Mutating an antibody Fv against PhnA protein

The binder covers a largely helical surface of PhnA protein, where a tryptophan and small alanines lie among charged side chains, bordered by acidic loops.

Target: MAALQSFGKDLARRAKSKCELCERAGEKLRIFEVPPEQRDPDMGRCLLLCGRCYEQADEPRRFQPGEHWRVLAGMAWSEIPMVQVMAVRLLRRQQDTQAWAREALATLDLEEEMETLVTECV

Starting Fv: VH: EVKLVESGGGLVQPGGSLSLSCAASGFKFEKAIMTWVRQPPGKALEWLALIKNKGKVETTEYSASVKGRFTISRDNSQSILYLQMNALRAEDSATYYCTRLDSRIPGLKYWGQGTTLTVSS VL: DIQMTQSPASLSVSVGETVTITCRATKNIDNLLAWYQQKQGRSPQLLVYAASKLLDGVPSRFSGSGSGTQFSLRINSLQSEDFGNYYCQHIFSGHYTFGGGTKLEIK

Structure prediction before any mutation:
């Protein structure tokens, strides 16, 4: 969508040209809209992600639990709301199979407003 | 402006008891994770305990060195954190710090200036 | 419980040198590691969180790295105000254990 691409410069500045979930640099980054999809484009609901994070975050069936996501333990504390939302959602997808994900979630004390945002995805 | 002020330190005999207080302001105290950390003179920092809410349930964690002897608690209406210390020993002599874990920073960003406990025989 | 082994215990260096302090955990703690600076007579101050993120206001000559069980704090072009004690700490699993500390002294 052409409107999303207008955010690219500002998103790249916020992200310091790194993936906003795994922090990899030097890769092509894609604009990811955090679910649920908004009627109007909203930069505050967008992340810049590398291809691996994008594909796995976009489709739950493509999601692969494992070591790639251990960086989310710290990212779940992010000051950027949608980074925090996605980090927590992706940790919760892993909590039944990955003990480290359960432990990372146990360190968090999410505010009620953030909990609402995390869980609003259908 | 987050502000944490410890008080209640002093001189106590071995086997005695003492309660420390930490007056807090500048944040939503009841939603924060609060901790106690101590430092014996010339020695390393030692984390002691934390208190947090998960939903409406208050939970606590303790280091092995103080579990069963120390109790962390808080009065959310007055924004005061407490550490009740019983069965005090010489090795409990230290400066005690009240600290707060920030909601977005996985680290102890906020520290009081400390209050000193001396346990002398 | 998770233990943190910090090395070296002390280090004597000159202004302008580069210093590396290491911290090892007995279990994988992901990136949930923090670094603190403490000057004599003062409360500790958070420098680094999540292994590599600098707290606002911390000079860029400080950097943290590592994940899992091995972590480092690097100080480039050491300044006179950087001397003091340094501590690592994990916040994994609700127990917030500190390392034994590193005393950084002027040579």
């Amino acid at each position: 969508m052409a409107a999303l691409q207008s955010f690219g410069k500002d998103l790249a500045r916020r992200a310091k040209s790194k993936c906003e979930l795994c922090e990899r640099a030097g890769e092509k980054l894609r604009i990811f809209e955090v679910p649920p999809e908004q009627r109007d484009p909203d930069m505050g609901r967008c992340l810049l992600l590398c291809g691996r994070c994008y594909e796995q975050a976009d489709e739950p069936r493509r999601f692969q639990p494992g070591e790639h996501w251990r960086v989310l333990a710290g990212m779940a504390w992010s000051e950027i709301p949608m980074v925090q939302v996605m980090a927590v959602r992706l940790l919760r997808r892993q909590q039944d199979t990955q003990a480290w994900a359960r432990e990372a979630l146990a360190t968090l004390d999410l505010e009620e407003e953030m909990e609402t945002l995390v869980t609003e995805c259908v | 402006e987050v502000k944490l002020v410890e008080s209640g330190g002093g001189l106590v005999q071995p086997g005695g008891s003492l309660s420390l207080s930490c007056a807090a302001s500048g944040f939503k105290f009841e939603k924060a994770i609060m901790t106690w950390v101590r430092q014996p003179p010339g020695k390393a920092l030692e984390w002691l305990a934390l208190i947090k809410n998960k939903g409406k349930v208050e939970t606590t964690e303790y280091s092995a060195s103080v579990k069963g002897r120390f109790t962390i608690s808080r009065d959310n209406s007055q924004s005061i954190l407490y550490l009740q210390m019983n069965a005090l020993r010489a090795e409990d002599s230290a400066t005690y710090y009240c600290t707060r874990l920030d909601s977005r920073i996985p680290g102890l960003k906020y520290w009081g200036q400390g209050t000193t406990l001396t346990v002398s025989s | 419980d998770i233990q943190m082994t910090q090395s070296p215990a002390s280090l004597s260096v000159s202004v302008g040198e580069t210093v590396t302090i290491t911290c090892r955990a007995t279990k994988n703690i992901d990136n949930l590691l923090a670094w603190y600076q403490q000057k004599q007579g003062r409360s500790p101050q958070l420098l680094v969180y999540a292994a590599s993120k600098l707290l606002d206001g911390v000079p860029s000559r400080f950097s943290g790295s590592g994940s899992g069980t091995q972590f480092s704090l690097r100080i480039n072009s050491l300044q006179s105000e950087d001397f003091g004690n340094y501590y690592c700490q994990h916040i994994f699993s609700g127990h917030y254990t500190f390392g034994g500390g590193t005393k950084l002294e002027i040579k």

All structures and effects on binding here are computed, and none is measured. Numbering is sequential along each chain and follows no antibody scheme. Binder residues are marked VH or VL, and unmarked residues are the target's.

At the start, VH Leu101, VH Pro106 and VL Ile91 rest against Trp77. VL Asn28, VL Asp30 and VL Leu32 cover the Arg70 and Ala73 patch, and VL Phe92 meets Glu103. VH Ile33 lies against Asp109, while VH Lys52 hydrogen-bonds to the Ala106 backbone.

1. Q: Do VH p.Pro106Thr and VL p.Asp30Pro damage predicted binding? A: They do, severely. No reliable complex emerges, so the new contacts are unknown. Previously, the CDR-H3 proline lies against Trp77 and the CDR-L1 aspartate forms a salt bridge with Arg70. Removing one proline and adding another may reshape both loops. The start remains the running best.

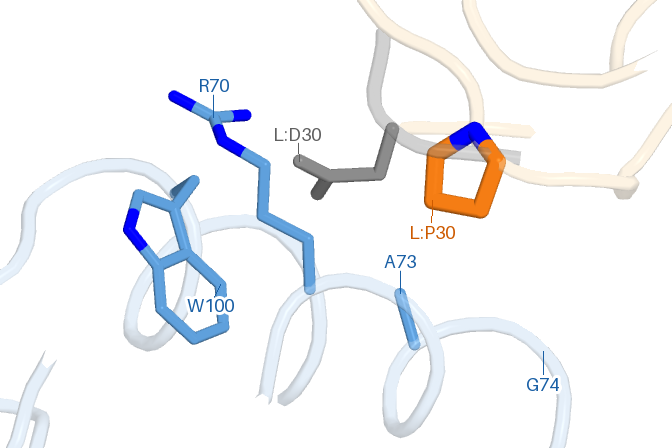
VL p.Asp30Pro near Arg70, Ala73 and Trp100, with the old side chain gray, the new one orange and target residues blue. Each close-up shows one of several predicted models, with close polar atoms joined by dashes; the description keeps to bonds found in a majority of the models.

2. Q: Do VH p.Lys56Asn and VL p.Asp30Ala make a better or a worse binder? A: A better one, by prediction, and it becomes the running best. VH Asn56 in CDR-H2 brushes Leu108, Asp109 and Leu110, whereas the lysine has no lasting contact. VL Ala30 gives up the Arg70 salt bridge and only grazes that helix. The bridge appears dispensable, though such faint contacts hardly explain the gain.

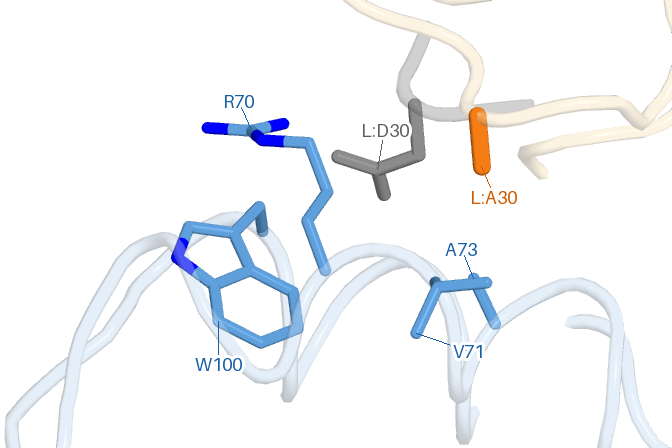
VL p.Asp30Ala with Arg70, Val71, Ala73 and Trp100.

3. Q: With VH p.Ile33Leu and VL p.Ser93Thr, is binding expected to be tighter or looser than in the running best? A: Tighter, and both mutations carry forward. VH residue 33 in CDR-H1 moves from Asp109 to Thr107, while VL residue 93 loses its light touch on Glu103 and Thr107. VH Asn56 now meets Ala106 and hydrogen-bonds to its backbone. Leucine's different branching may let the neighbouring loop settle closer.

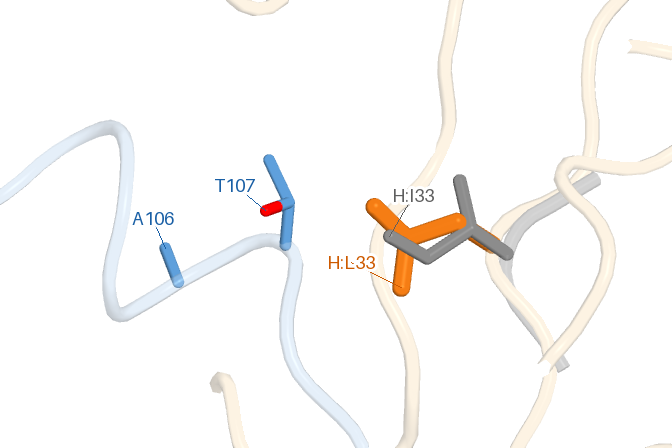
VH p.Ile33Leu near Ala106 and Thr107, with the old binder laid onto the new pose.

4. Q: Are VH p.Leu33Asn and VL p.Leu32Met likely to strengthen binding? A: No, they are predicted to weaken it greatly, and are dropped. VL Met32 keeps Ala73 and Gly74 and also reaches Trp77. However, VH Asn33 scarcely meets Thr107, and VH Asn56 loses Ala106. Replacing a nonpolar contact with an amide may cost more than the new contacts repay.

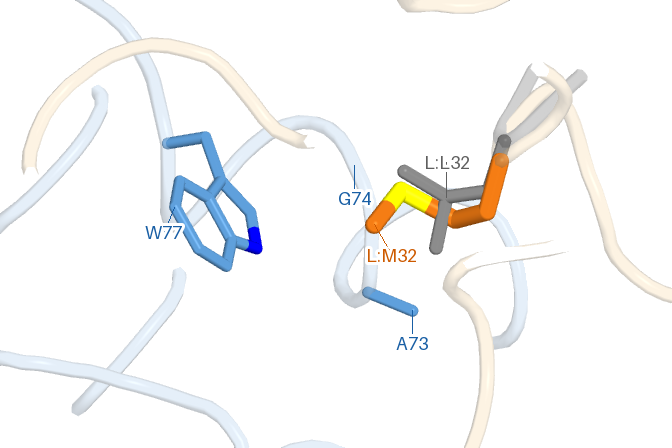
VL p.Leu32Met with Ala73, Gly74 and Trp77.

5. Q: Is the candidate with VH p.Arg104His and VL p.Ile91Trp worth synthesizing for tighter binding? A: Likely so: predicted binding improves, making it the running best. In CDR-H3, VH His104 trades arginine's Glu111 salt bridge for hydrogen bonds to the Trp77 and Ser78 backbone and packing against Ser78 and Glu79. The compact ring plausibly suits this helix end. VL Trp91 only skims Trp77 and Thr107. The pose also shifts, bringing VH Leu33, VH Asn53 and VH Asn56 onto Asp109, so neither mutation can take sole credit.

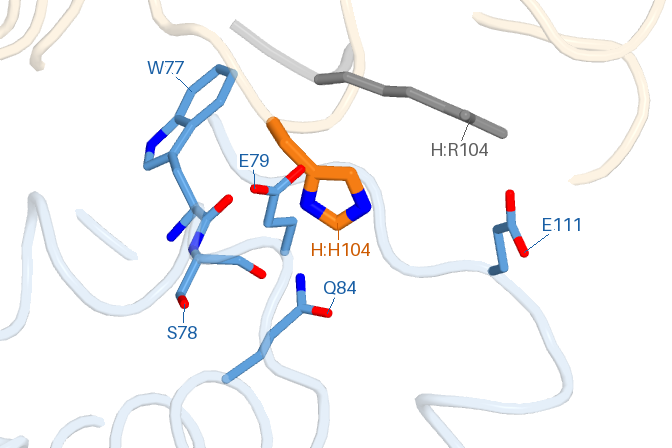
VH p.Arg104His with Trp77, Ser78, Glu79 and Glu111.

6. Q: Do VL p.Lys27Asn and VL p.Thr93Met harm binding? A: They do; computed binding suffers, and the running best stands. VL Asn27 loses lysine's salt bridge to Glu103. VL Met93 still lies against Glu103, but VL Phe92 slips from Glu103 and Ala104 toward Ala73. Lost charge pairing or crowding by methionine could be responsible.

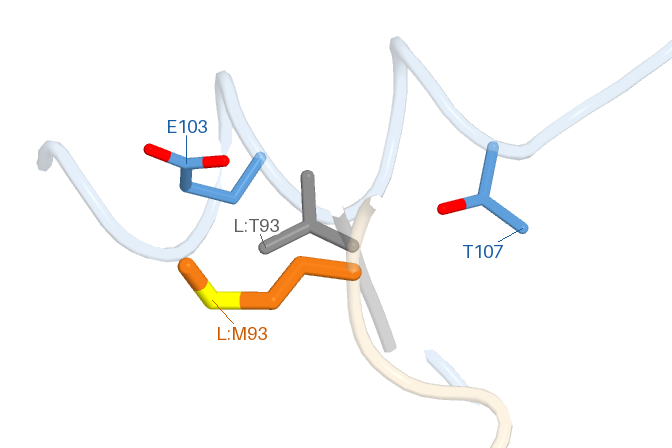
VL p.Thr93Met beside Glu103 and Thr107.

7. Q: Is the binder better or worse with VH p.Leu33His and VH p.His104Asn? A: Worse, as modelled, so neither is kept. Both new side chains preserve their predecessors' contacts, at Asp109 and along Trp77 to Glu79 respectively. The cost may lie nearby: although VH Lys52 gains a salt bridge to Asp109, VH Asn53 and VH Asn56 stop hydrogen-bonding to it, and VL Tyr96 loses its bond to Thr107.

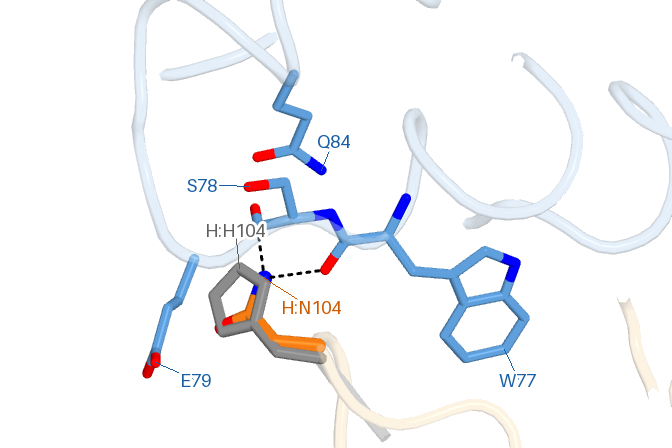
VH p.His104Asn with Trp77, Ser78 and Glu79.

8. Q: Would VL p.Asn28Asp and VL p.Leu32Ser tighten or loosen binding? A: They loosen it greatly in the prediction, and are discarded. VL Asp28 gains a salt bridge with Arg70 and contact with Trp100. Yet VL Ser32 hardly reaches Ala73, where leucine covers both Ala73 and Gly74. These small residues leave a flat helix face that probably needs a larger nonpolar partner.

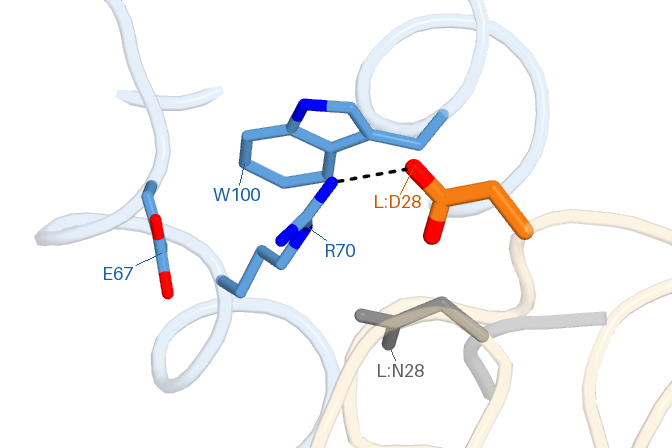
VL p.Asn28Asp with Glu67, Arg70 and Trp100.

9. Q: Should VH p.Ile105Thr and VH p.Pro106Asn strengthen binding? A: No, the prediction is far worse, and the running best is unchanged. The original isoleucine grazes Trp77 and the proline sits against it, while the candidate has no dependable pose. Polar replacements probably suit the indole poorly, and losing proline may slacken CDR-H3.

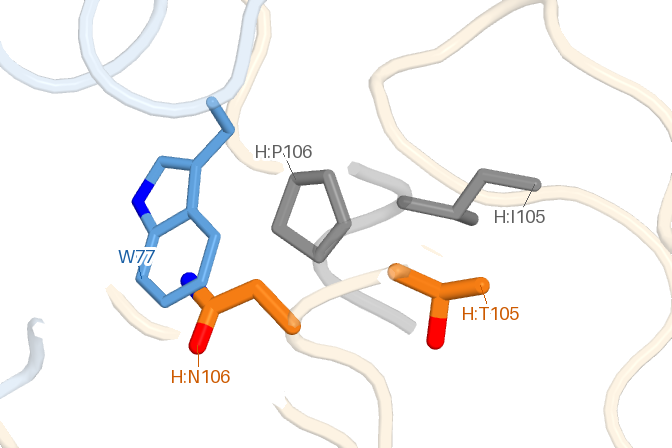
VH p.Pro106Asn and VH p.Ile105Thr beside Trp77.

10. Q: Are VH p.His104Ala and VL p.Phe92Thr worth making for higher affinity? A: No, expected binding is far poorer, and both are set aside. No trustworthy pose is found. Alanine cannot make histidine's side-chain hydrogen bonds, and threonine lacks the ring that VL Phe92 lays across Trp100, Glu103 and Ala104. Either loss could dominate.

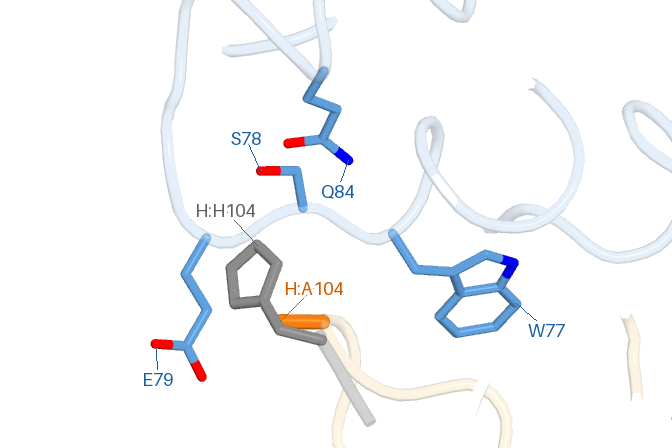
VH p.His104Ala with Trp77, Ser78 and Glu79.

11. Q: Do VH p.Asn53Ser and VH p.Ser103Lys damage binding? A: They don't; predicted binding improves, giving a new running best. VH Ser53 keeps a hydrogen bond to Asp109 and also bonds to it through its own backbone. VH Lys52 and VH Asn56 close against Asp109, with VH Lys52 also bonding to the Leu108 backbone. VH Lys103 forms a salt bridge with Glu111, whereas serine merely brushes Trp77. Donors and positive charge seem to complement this acidic loop.

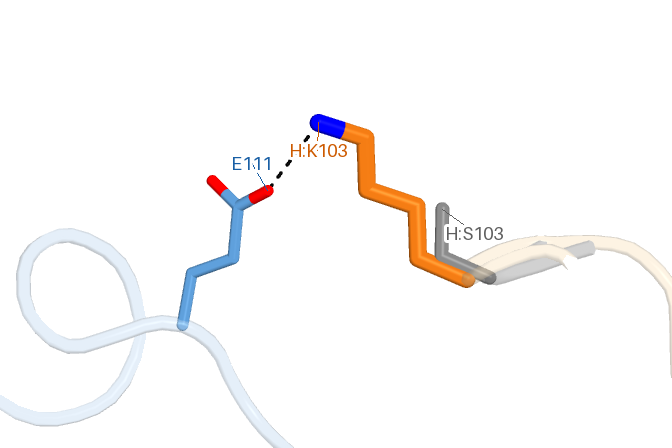
VH p.Ser103Lys beside Glu111.

12. Q: Do VH p.Lys103Arg and VL p.Asn28Tyr yield a better or a worse binder? A: A worse one, by computation, so neither stays. Arginine retains the Glu111 bridge and adds Asp109, while tyrosine stays against Arg70 and bonds to the Arg70 and Val71 backbone. Meanwhile VL Phe92 loses Glu103 and Ala104, and VL Tyr96 loses its Thr107 bond. The local gains may come at the expense of CDR-L3.

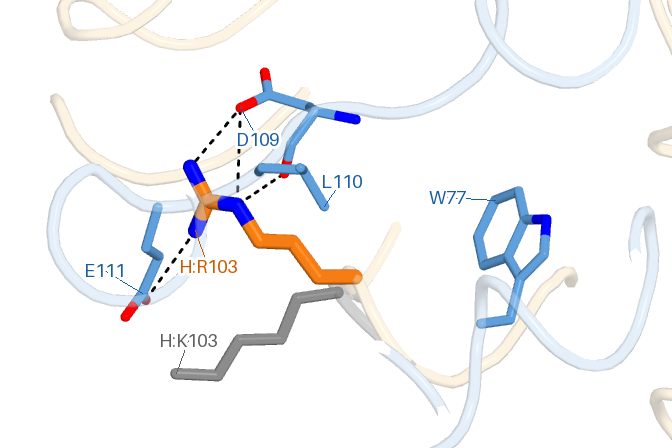
VH p.Lys103Arg with Trp77, Asp109 and Glu111.

13. Q: Does the candidate with VH p.Lys103Tyr and VL p.Asn31Leu bind more tightly or more loosely? A: More loosely, as predicted here, and it is passed over. Tyrosine still touches Glu111 but cannot form a salt bridge. VL residue 31 merely exchanges a glancing contact with Gly74 for one with Val71. The lost charge is a plausible cause, though it is not tested alone.

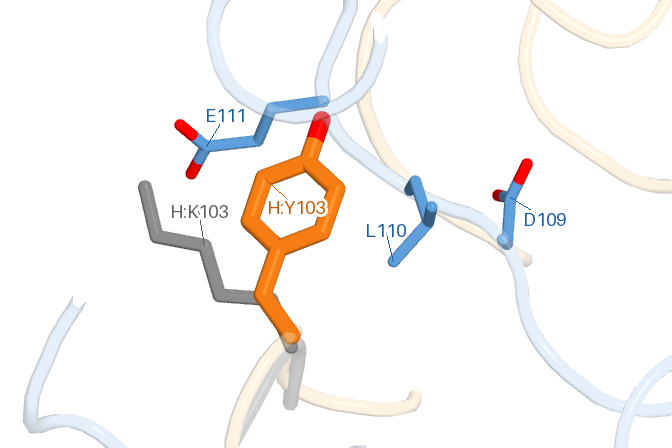
VH p.Lys103Tyr with Asp109, Leu110 and Glu111.

14. Q: Is stronger binding likely from VH p.Pro106Phe and VL p.Thr93Ser? A: No, modelled binding is much weaker, and the running best holds. VH Phe106 keeps Trp77 and adds Gly74, but VH His104 loses Ser78, suggesting a distorted CDR-H3. VL Ser93 still meets Glu103 but lacks threonine's bond to its backbone, and VL Phe92 leaves Ala104.

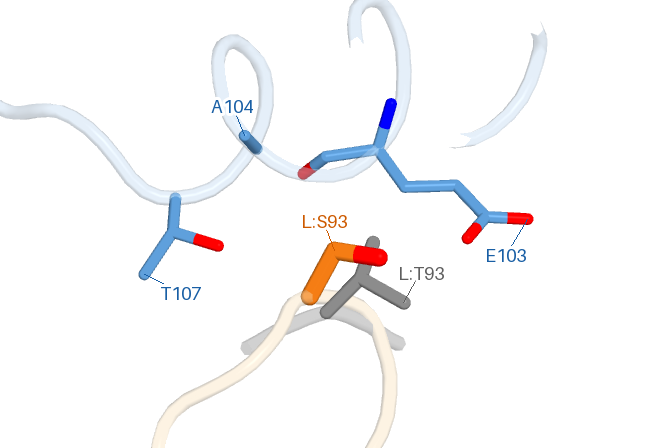
VL p.Thr93Ser with Glu103, Ala104 and Thr107.

15. Q: For tighter binding, do VH p.Asp102Gln and VL p.Asn31Phe merit synthesis? A: No, they are expected to bind worse and are not retained. VH residue 102 only grazes Trp77 either way. VL Phe31 turns a faint touch on Gly74 into packing across Val71, Gly74 and Met75. However, VL Lys27 loses its Glu103 bridge and VL Phe92 leaves Glu103 and Ala104, so the added bulk may displace VL from that helix.

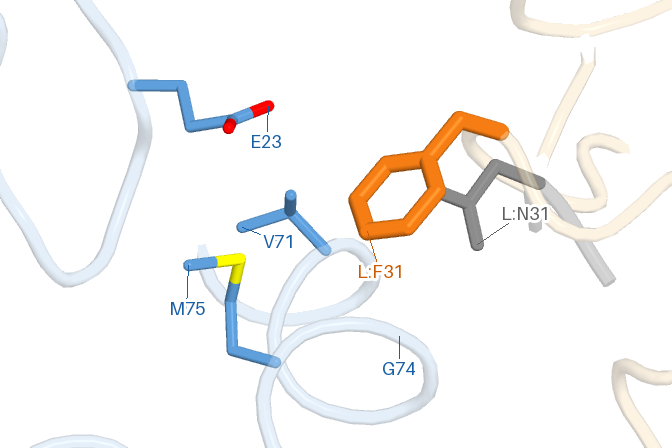
VL p.Asn31Phe with Val71, Gly74 and Met75.

16. Q: Do VH p.Ser53Ala and VL p.Phe92His impair binding? A: They do; predicted binding declines, and both are rejected. Lacking the hydroxyl, VH Ala53 no longer hydrogen-bonds to Asp109, and VH Lys52 loses Ala106, Leu108 and Asp109. VL His92 keeps much of phenylalanine's packing and bonds to Glu103, but gives up Ala73 and the Thr107 bond. The new polar contact apparently cannot compensate.

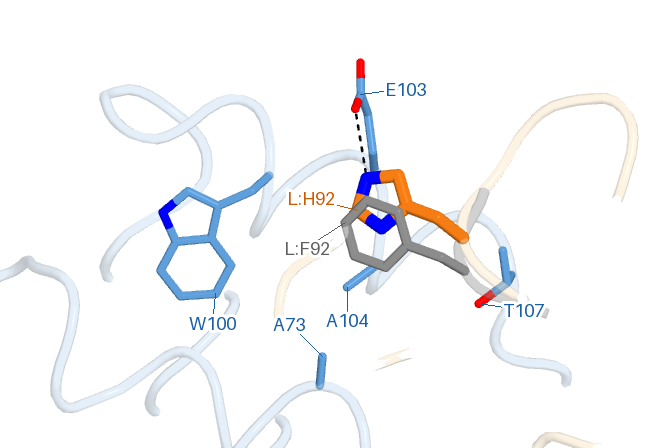
VL p.Phe92His with Ala73, Trp100, Glu103, Ala104 and Thr107.

The overall best is candidate 11, predicted to bind far better than the start, with a confidently modelled interface. Its VH carries p.Ile33Leu, p.Asn53Ser, p.Lys56Asn, p.Ser103Lys and p.Arg104His, and its VL carries p.Asp30Ala, p.Ile91Trp and p.Ser93Thr.

Final Fv: VH: EVKLVESGGGLVQPGGSLSLSCAASGFKFEKALMTWVRQPPGKALEWLALIKSKGNVETTEYSASVKGRFTISRDNSQSILYLQMNALRAEDSATYYCTRLDKHIPGLKYWGQGTTLTVSS VL: DIQMTQSPASLSVSVGETVTITCRATKNIANLLAWYQQKQGRSPQLLVYAASKLLDGVPSRFSGSGSGTQFSLRINSLQSEDFGNYYCQHWFTGHYTFGGGTKLEIK

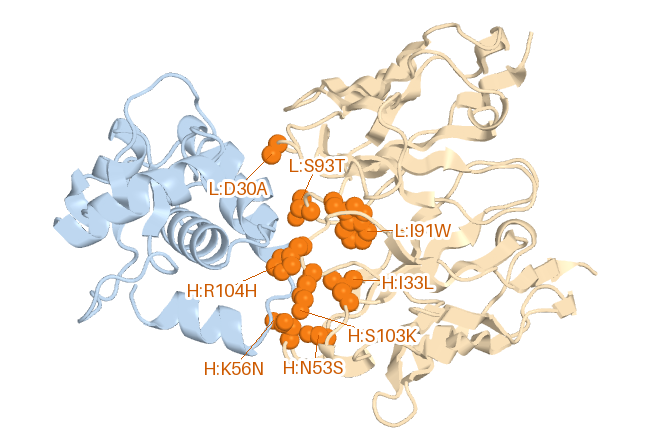
The whole final complex, with the target pale blue, the binder pale orange and side chains that differ from the start as orange spheres.

Because the mutations come in pairs, preferences at single positions are inferences. Along the acidic loop from Asp109 to Glu111, the predictions favor hydrogen-bond donors and positive charge: VH Lys52, VH Ser53, VH Asn56 and VH Lys103, with nonpolar VH Leu33 alongside. Around Trp77, they favor packing by VH Leu101 and VH Pro106, with VH His104 bonding to the target backbone. Across the helices, they favor VL Leu32 over Ala73 and Gly74 and aromatic VL Phe92 against Trp100, Glu103 and Ala104, supported by positive VL Lys27 and the hydroxyls of VL Thr93 and VL Tyr96.

The predictions disfavor replacing VH Pro106, putting polar side chains at VH 33 or VL 32, and adding bulk in CDR-L1 that gains local contacts while drawing VL Phe92 away from Glu103 and Ala104.